Q: A phenylalanine sits on one of the target's helices, beside a run of strands rich in lysine and arginine. What binder is set against this surface?

A: A 92-residue minibinder with three helices. Its second helix and the following loop lie across this site on a DUF5615 domain-containing protein from unclassified Bacteroidota. Every structure and outcome here is computed, and none is confirmed by experiment.

Q: These are the sequences.

Target: MKFLIDVCLGVLIEKKLSESFNYDFKNIRDIDSQMEDTNILKIAYNEKRIIITSDKDFGELIFKNKMKHHGILLLKFDDLPFNNRVDAIINILKNYNKYLDNNFCVYHNNKLRIKKL

Starting binder: SEVEEARRAIRRIERDIERATRLIDRAERRGGEDAERLLDEARDVVAAAMILYFIYLFPPEQEIENDLFTDDDYRDIRRVRRRLDRLNRALN

In silico complex, binder last:
């Protein structure tokens, strides 16, 4: 599986995920930390990557503009300590990865909501 | 709390529904290029409200914990979804 990690999640989260999985992780920071959401969507689509982000704007762009994607994982967990955020993402990627492909998925309040947009 | 977040989301979506409705009404009165701009703005408002619904109110496919919503909360959740669906159909 291939992922594009949004800048808002931070470098340490990417490191922890790469240590836990053999997936192909790319961080937007390594490309352009100032990149606009529409360009992030284009790169993720062209490289067949699922976006991991805390920015709901990706969902809004896809819903309104019918932009193509291979999946969005939106994380609404800023209220959690860092280690708990890492554990949540690891659990999703380990036990719920089959729901991520081509879906808009939202993790919030220990729930995973799944919708095809 | 989760319930408080959901109730705040419902109130925000209701305000968004009202705003989108006013934009549509203005578009009908104005016509032309102004109408198209107003309708596109209404589509932005509805898209944002739909994403708030998906974040806070859409039933989870995989529940890790149970929801603590009242019957009144579920009625409000269903009502805002129906209103959003009507607006989305009208704009598309």

The first candidate is Y56Q/P59Y. Binder Y56, ending helix 2, rests against target H108, and loop residue P59 grazes target R113. Is predicted binding gained or reduced?

A: Greatly reduced, and the binder can no longer be placed reliably. Losing the ring against target H108 or the proline's restraint on the loop could each be responsible. The starting design remains the running best.

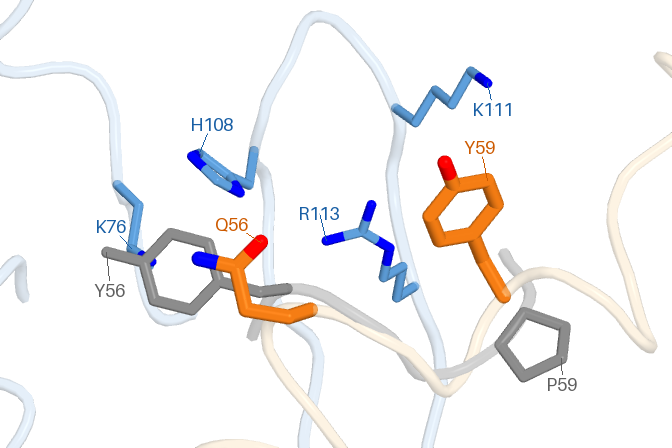
Y56Q/P59Y near target H108, K111 and R113, with old side chains gray, new ones orange and target residues blue. Each close-up shows one of several predicted models, with close polar atoms joined by dashes; the discussion ignores those that don't recur across predictions.

Q: In the binder's loop, F58 lies against target R113 and K115, with a backbone hydrogen bond to R113. Binder Q62 touches target Y96, hydrogen-bonds to Y99 and pairs backbones with L112. Does F58H/Q62D favour or disfavour binding?

A: It is predicted to favour binding strongly, and becomes the running best. H58 keeps the hold on target R113 and adds a hydrogen bond to the I114 backbone, while D62 hydrogen-bonds to target Y96. A polar ring may suit this strand edge, and an acid the positive surroundings, but neither swap can be credited alone.

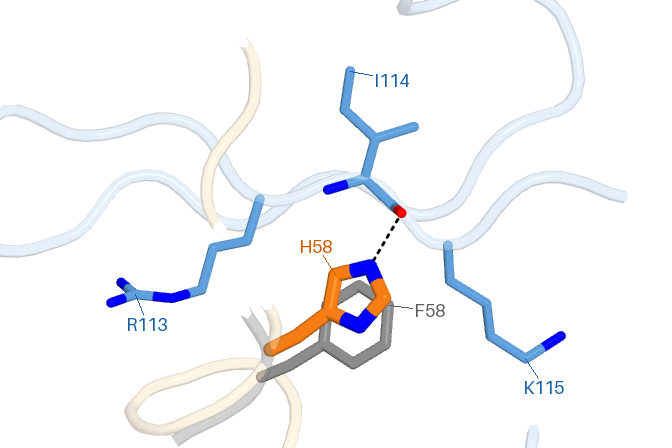
F58H beside target R113, I114 and K115.

Q: On helix 2, binder D44 forms a salt bridge with target K64 but sits near the like-charged E60. Binder I51 nestles against target K56, G59, E60 and F63. How does D44H/I51Q alter recognition?

A: Predicted recognition worsens sharply. H44 only leans on target K64, and binder D40 also loses its salt bridge there. Q51 hydrogen-bonds to the target's E60 backbone, which may be poor compensation for putting an amide against a nonpolar patch.

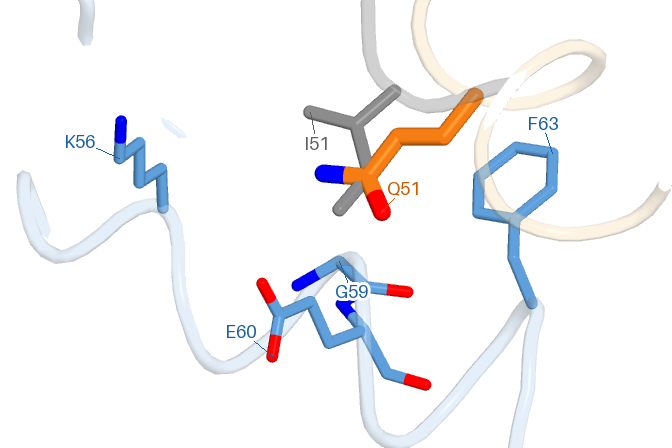
I51Q among target K56, G59, E60 and F63.

Q: Binder L57 just brushes target R113. Loop residue E61 lies on target Y99 and I114 and pairs backbones with L112. Is the effect of L57Q/E61Y on affinity positive, negative or null?

A: Strongly negative, as modelled. The binder shifts, Y61 ends up against target N109, and the backbone pairing disappears. Q57 still only skims target R113. The bulky ring may not fit the old seat, though losing the leucine could also unsettle the binder.

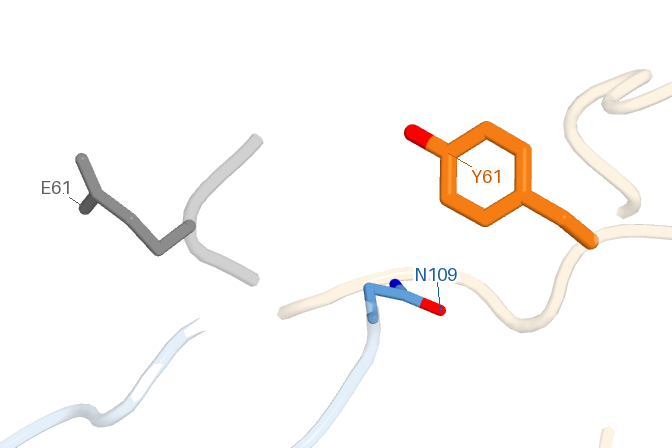
E61Y near target N109, with the old binder overlaid on the new pose.

Q: Binder F54, on helix 2, contacts target F63 and K115, and the loop's E63 forms a salt bridge with target K111. Does F54K/E63W gain or reduce binding?

A: Predicted binding falls steeply, with no dependable pose. The swaps put a positive charge near target K115 and remove an acid from K111, both plausibly costly on so basic a surface.

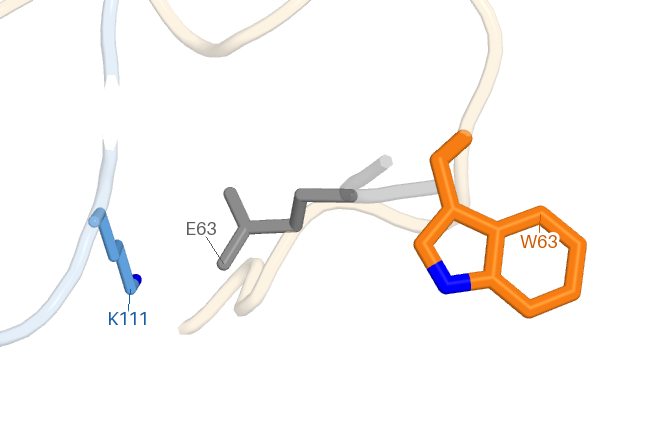
E63W near target K111, overlaid on the earlier pose.

Q: Its neighbour, binder I55, fits against target K76, V106 and H108, with backbone hydrogen bonds to H108 and R113. Comment on whether F54R/I55V favours binding.

A: The prediction heavily disfavours it, and again no placement is convincing. Arginine, like lysine, replaces a ring with a positive charge, while valine may underfill the neighbouring hollow. Their shares cannot be separated.

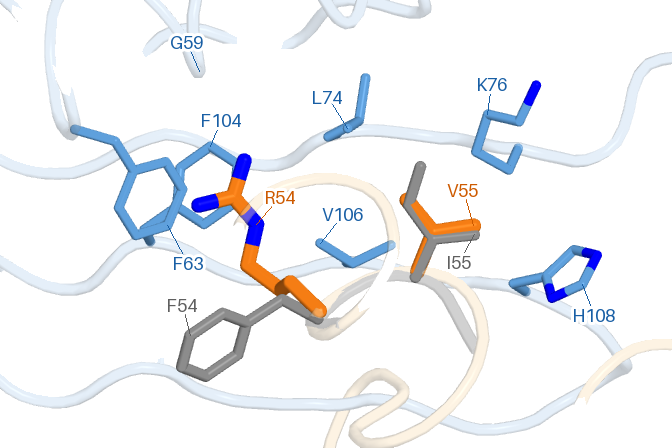
F54R/I55V overlaid on the earlier pose, near target F63, K76, F104, V106 and H108.

Q: Binder E2, on helix 1, makes salt bridges with target K111 and R113, and E61 still lies on target Y99 and I114. What does E2T/E61L do to recognition?

A: It worsens in the prediction. T2 trades the salt bridges for a hydrogen bond to target N109. L61 keeps the backbone pairing and spreads over target Y96, Y99, L112 and I114. The lost charge pairing may outweigh that packing, or leucine may itself suit the loop less well.

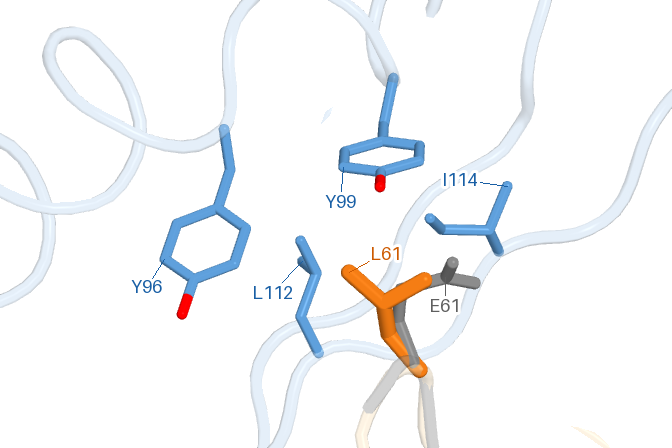
E61L among target Y96, Y99, L112 and I114.

Q: Binder A47, midway along helix 2, sits against target F63 and K64. What is the effect of A47Q on affinity?

A: Negative, by a large predicted margin. The binder moves, Q47 hardly reaches target F63, and binder E2 and D40 lose their salt bridges to target K111 and K64. The helices probably approach too closely here for a long side chain.

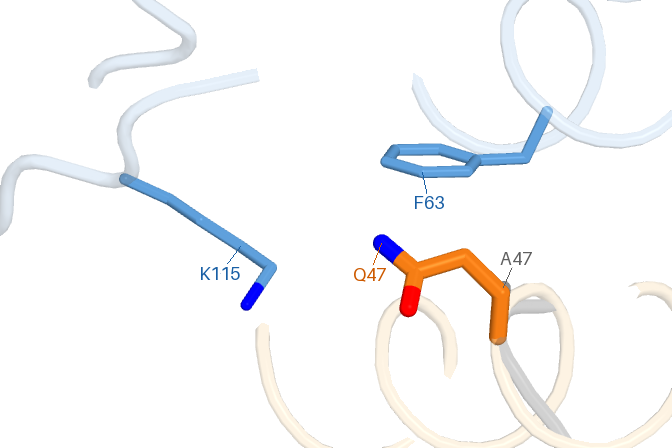
A47Q near target F63 and K115, with the old binder overlaid on the new pose.

Q: Back at binder F54, which touches target F63 and K115, is binding gained or reduced with F54Y?

A: Gained, according to the prediction, and this becomes the running best. Y54 keeps those contacts and reaches target I114, while binder Y56 gains a backbone hydrogen bond to target R113. Tyrosine likely preserves the aromatic fit while extending it a little; no hydrogen bond appears for its hydroxyl.

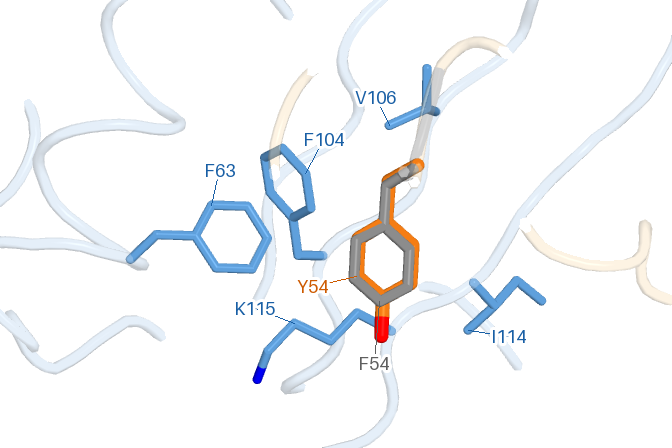
F54Y among target F63, F104, V106, I114 and K115.

Q: Binder Y56 now has that backbone bond as well as its contact with target H108. Does Y56F favour or disfavour binding?

A: Neither, as computed, so the running best keeps Y56. F56 makes the same contacts, which suggests the hydroxyl contributes little.

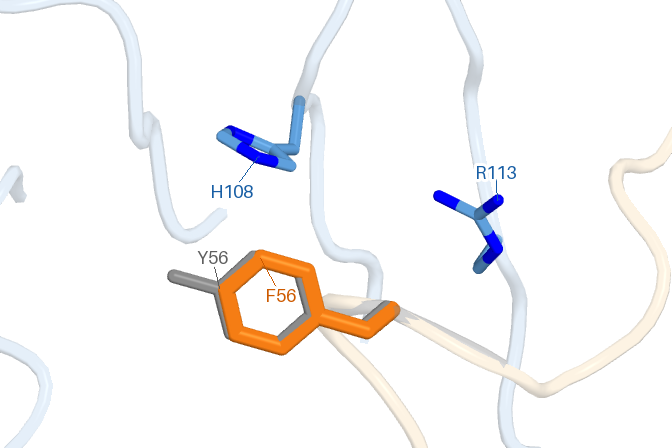
Y56F beside target H108 and R113.

Q: Binder E61 still spans target Y99 and I114, its backbone paired with L112. How does E61D alter recognition?

A: Predicted recognition becomes far worse, and the complex has no reliable arrangement. The charge is unchanged, so shape is the likely cause. Aspartate may be too short to lie across that surface, or may disturb the backbone pairing.

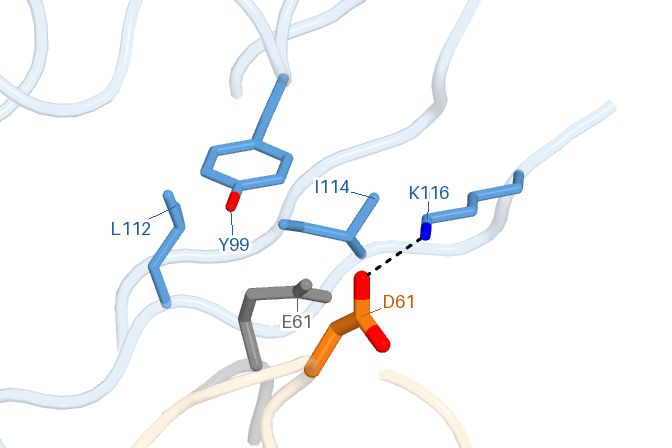
E61D near target Y99, L112, I114 and K116.

Q: Binder Y54 rests on target F63, I114 and K115, and binder E63 pairs with target K111. Is the effect of Y54I/E63D positive, negative or null?

A: Predicted affinity takes a large negative turn. I54 touches target F63, F104 and K115 but not I114, and D63 finds no lasting partner. The shorter acid seems unable to reach, and a branched side chain may be a poor substitute for the ring.

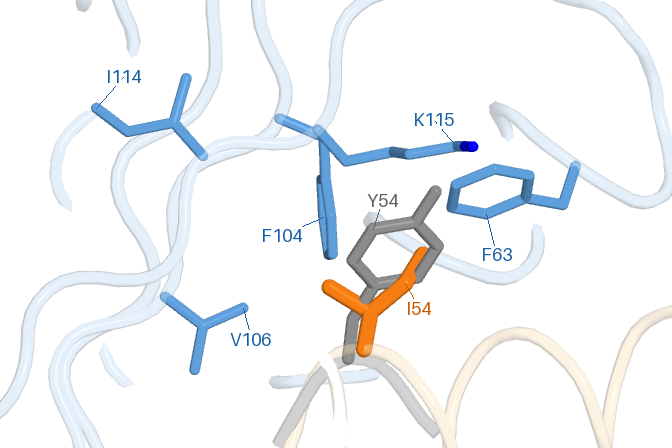
Y54I among target F63, F104, V106, I114 and K115.

Q: Binder I55 sits against target K76, V106 and H108, and binder D62 hydrogen-bonds to target Y96. Is binding gained or reduced with I55L/D62R?

A: Much reduced in the prediction, with no trustworthy pose. Leucine branches differently and may misfit the hollow, while arginine reverses a charge near a basic surface. Either could be enough.

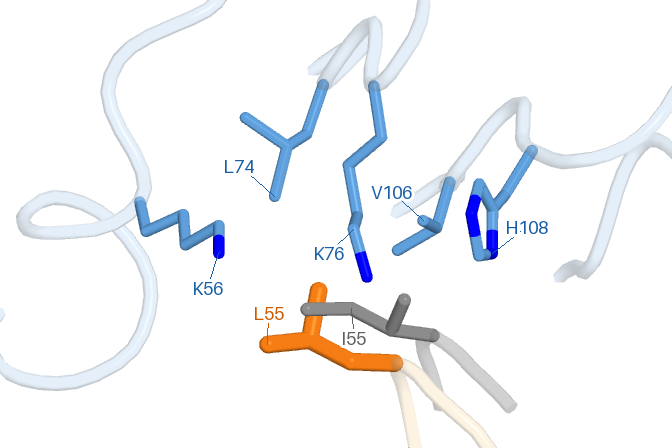
I55L near target K56, L74, K76, V106 and H108.

Q: Binder E2 pairs with target K111, and binder D44 with target K64, close to E60. Comment on whether E2Q/D44L favours binding.

A: It is expected to disfavour binding strongly. Q2 only grazes target N109 and R113, and L44 touches target K64 without any polar bond. Both salt bridges are gone, and new packing of helix 2 on target E60 apparently does not repay them.

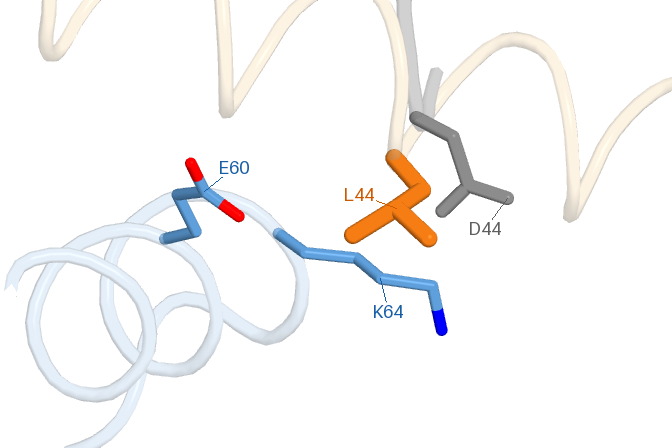
D44L beside target E60 and K64.

Q: Binder N66, in the loop, has only a glancing contact with target K111. How does N66V alter recognition?

A: Modelled recognition worsens greatly, and the binder finds no clear pose. The contacts do not explain this. Asparagine may support a loop turn that valine adopts poorly.

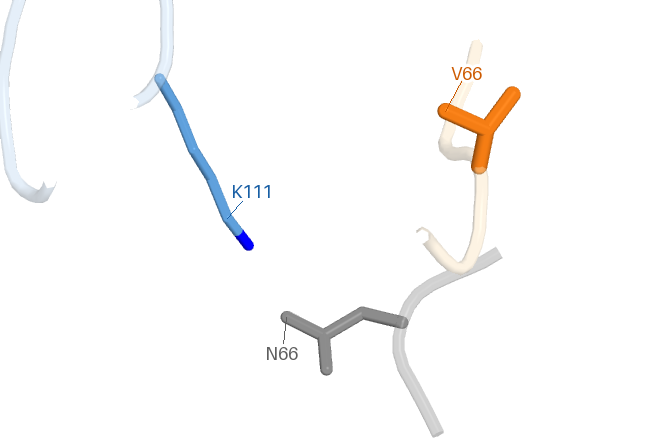
N66V near target K111, overlaid on the earlier pose.

Q: Binder H58 holds target R113 and hydrogen-bonds to the I114 backbone. What is the effect of H58Y on affinity?

A: Strongly negative in the prediction, without a credible placement. Tyrosine lacks histidine's ring nitrogens, so it probably cannot reproduce the bond to target I114, and it may crowd the strand.

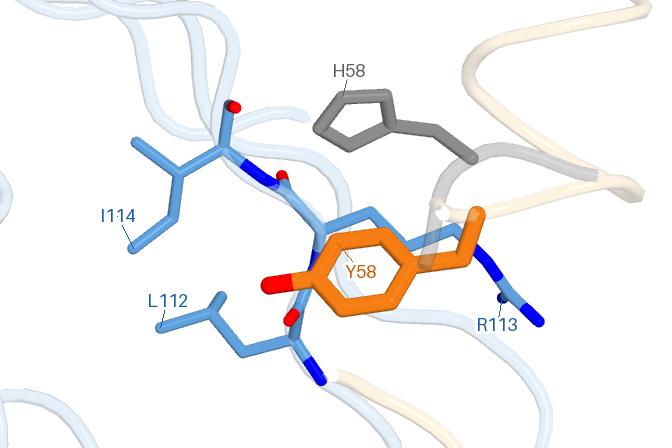
H58Y near target L112, R113 and I114, overlaid on the earlier pose.

Q: Binder D44 remains between an attractive K64 and a repulsive E60 on the target, and binder E61 lies over target Y99 and I114. Is binding gained or reduced with D44S/E61K?

A: Predicted binding is gained, and the running best takes both swaps. S44 hydrogen-bonds to target E60 and K64, plausibly easing the repulsion while keeping a polar link. K61 retains the glutamate's packing and its backbone pairing with target L112, despite the opposite charge.

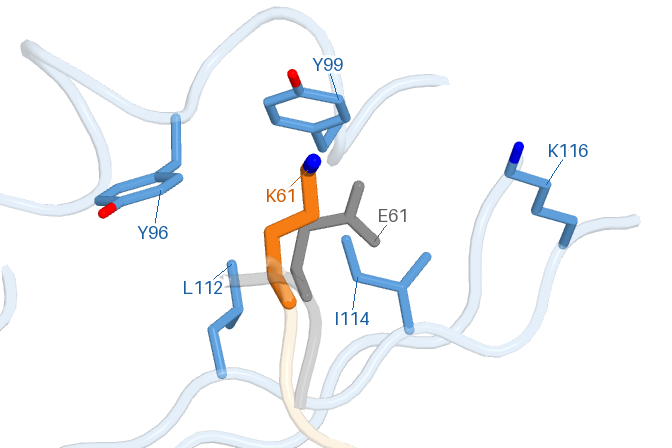
E61K among target Y96, Y99, L112, I114 and K116.

Q: With binder K61 on target Y99 and I114, and binder Y74 on helix 3 making no lasting target contact, does K61E/Y74R favour or disfavour binding?

A: Neither, in the prediction, so the running best stands. E61 keeps the contacts and adds a hydrogen bond to target Y99, binder E63 loses its salt bridge, and R74 stays clear of the target. Charge at binder position 61 seems to matter little. That points to D44S for the previous gain, unless Y74R masks a difference.

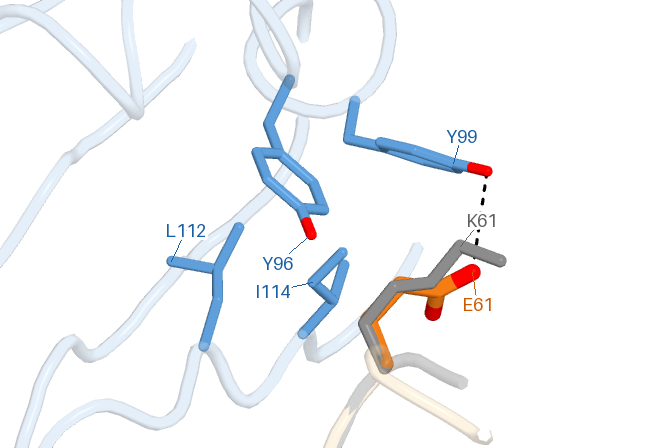
K61E among target Y96, Y99, L112 and I114.

Q: Which design is best overall?

A: The one carrying D44S/F54Y/F58H/E61K/Q62D. It is predicted to bind far better than the start, with a confidently modelled interface.

Its sequence: SEVEEARRAIRRIERDIERATRLIDRAERRGGEDAERLLDEARSVVAAAMILYYIYLHPPKDEIENDLFTDDDYRDIRRVRRRLDRLNRALN

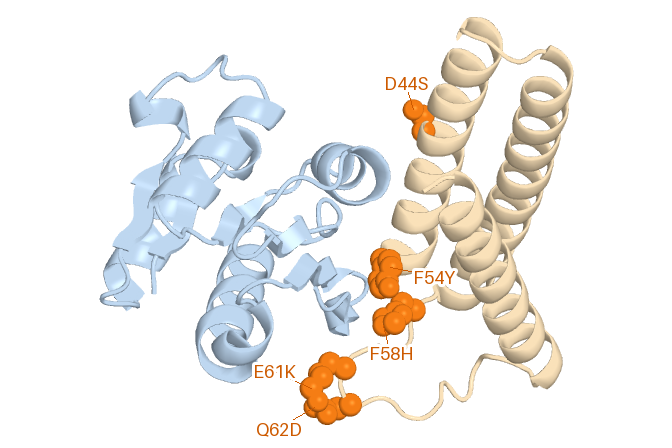
The final complex, with the target pale blue, the binder pale orange and the changed side chains as orange spheres.

Q: What does this target want from a binder?

A: The predictions favour a close-fitting helix across target F63, followed by a loop that hydrogen-bonds to the backbone of target L112 to I114. On the helix, they favour a small residue at binder position 47 and tyrosine at 54. At 56, tyrosine and phenylalanine serve equally against target H108. Isoleucines at 51 and 55 and serine at 44, between target E60 and K64, are also favoured, though that evidence comes only from paired swaps.

In the loop, they favour histidine at 58, asparagine at 66 and a long, flexible side chain of either charge at 61. The best design also keeps acids at binder positions 2 and 63 for target K111, at 40 for target K64, and at 62.

The clearest things to avoid are glutamine at 47, tyrosine at 58, aspartate at 61 and valine at 66. Paired swaps also argue against a positive charge at 54 and against removing or shortening the acids that reach target K111.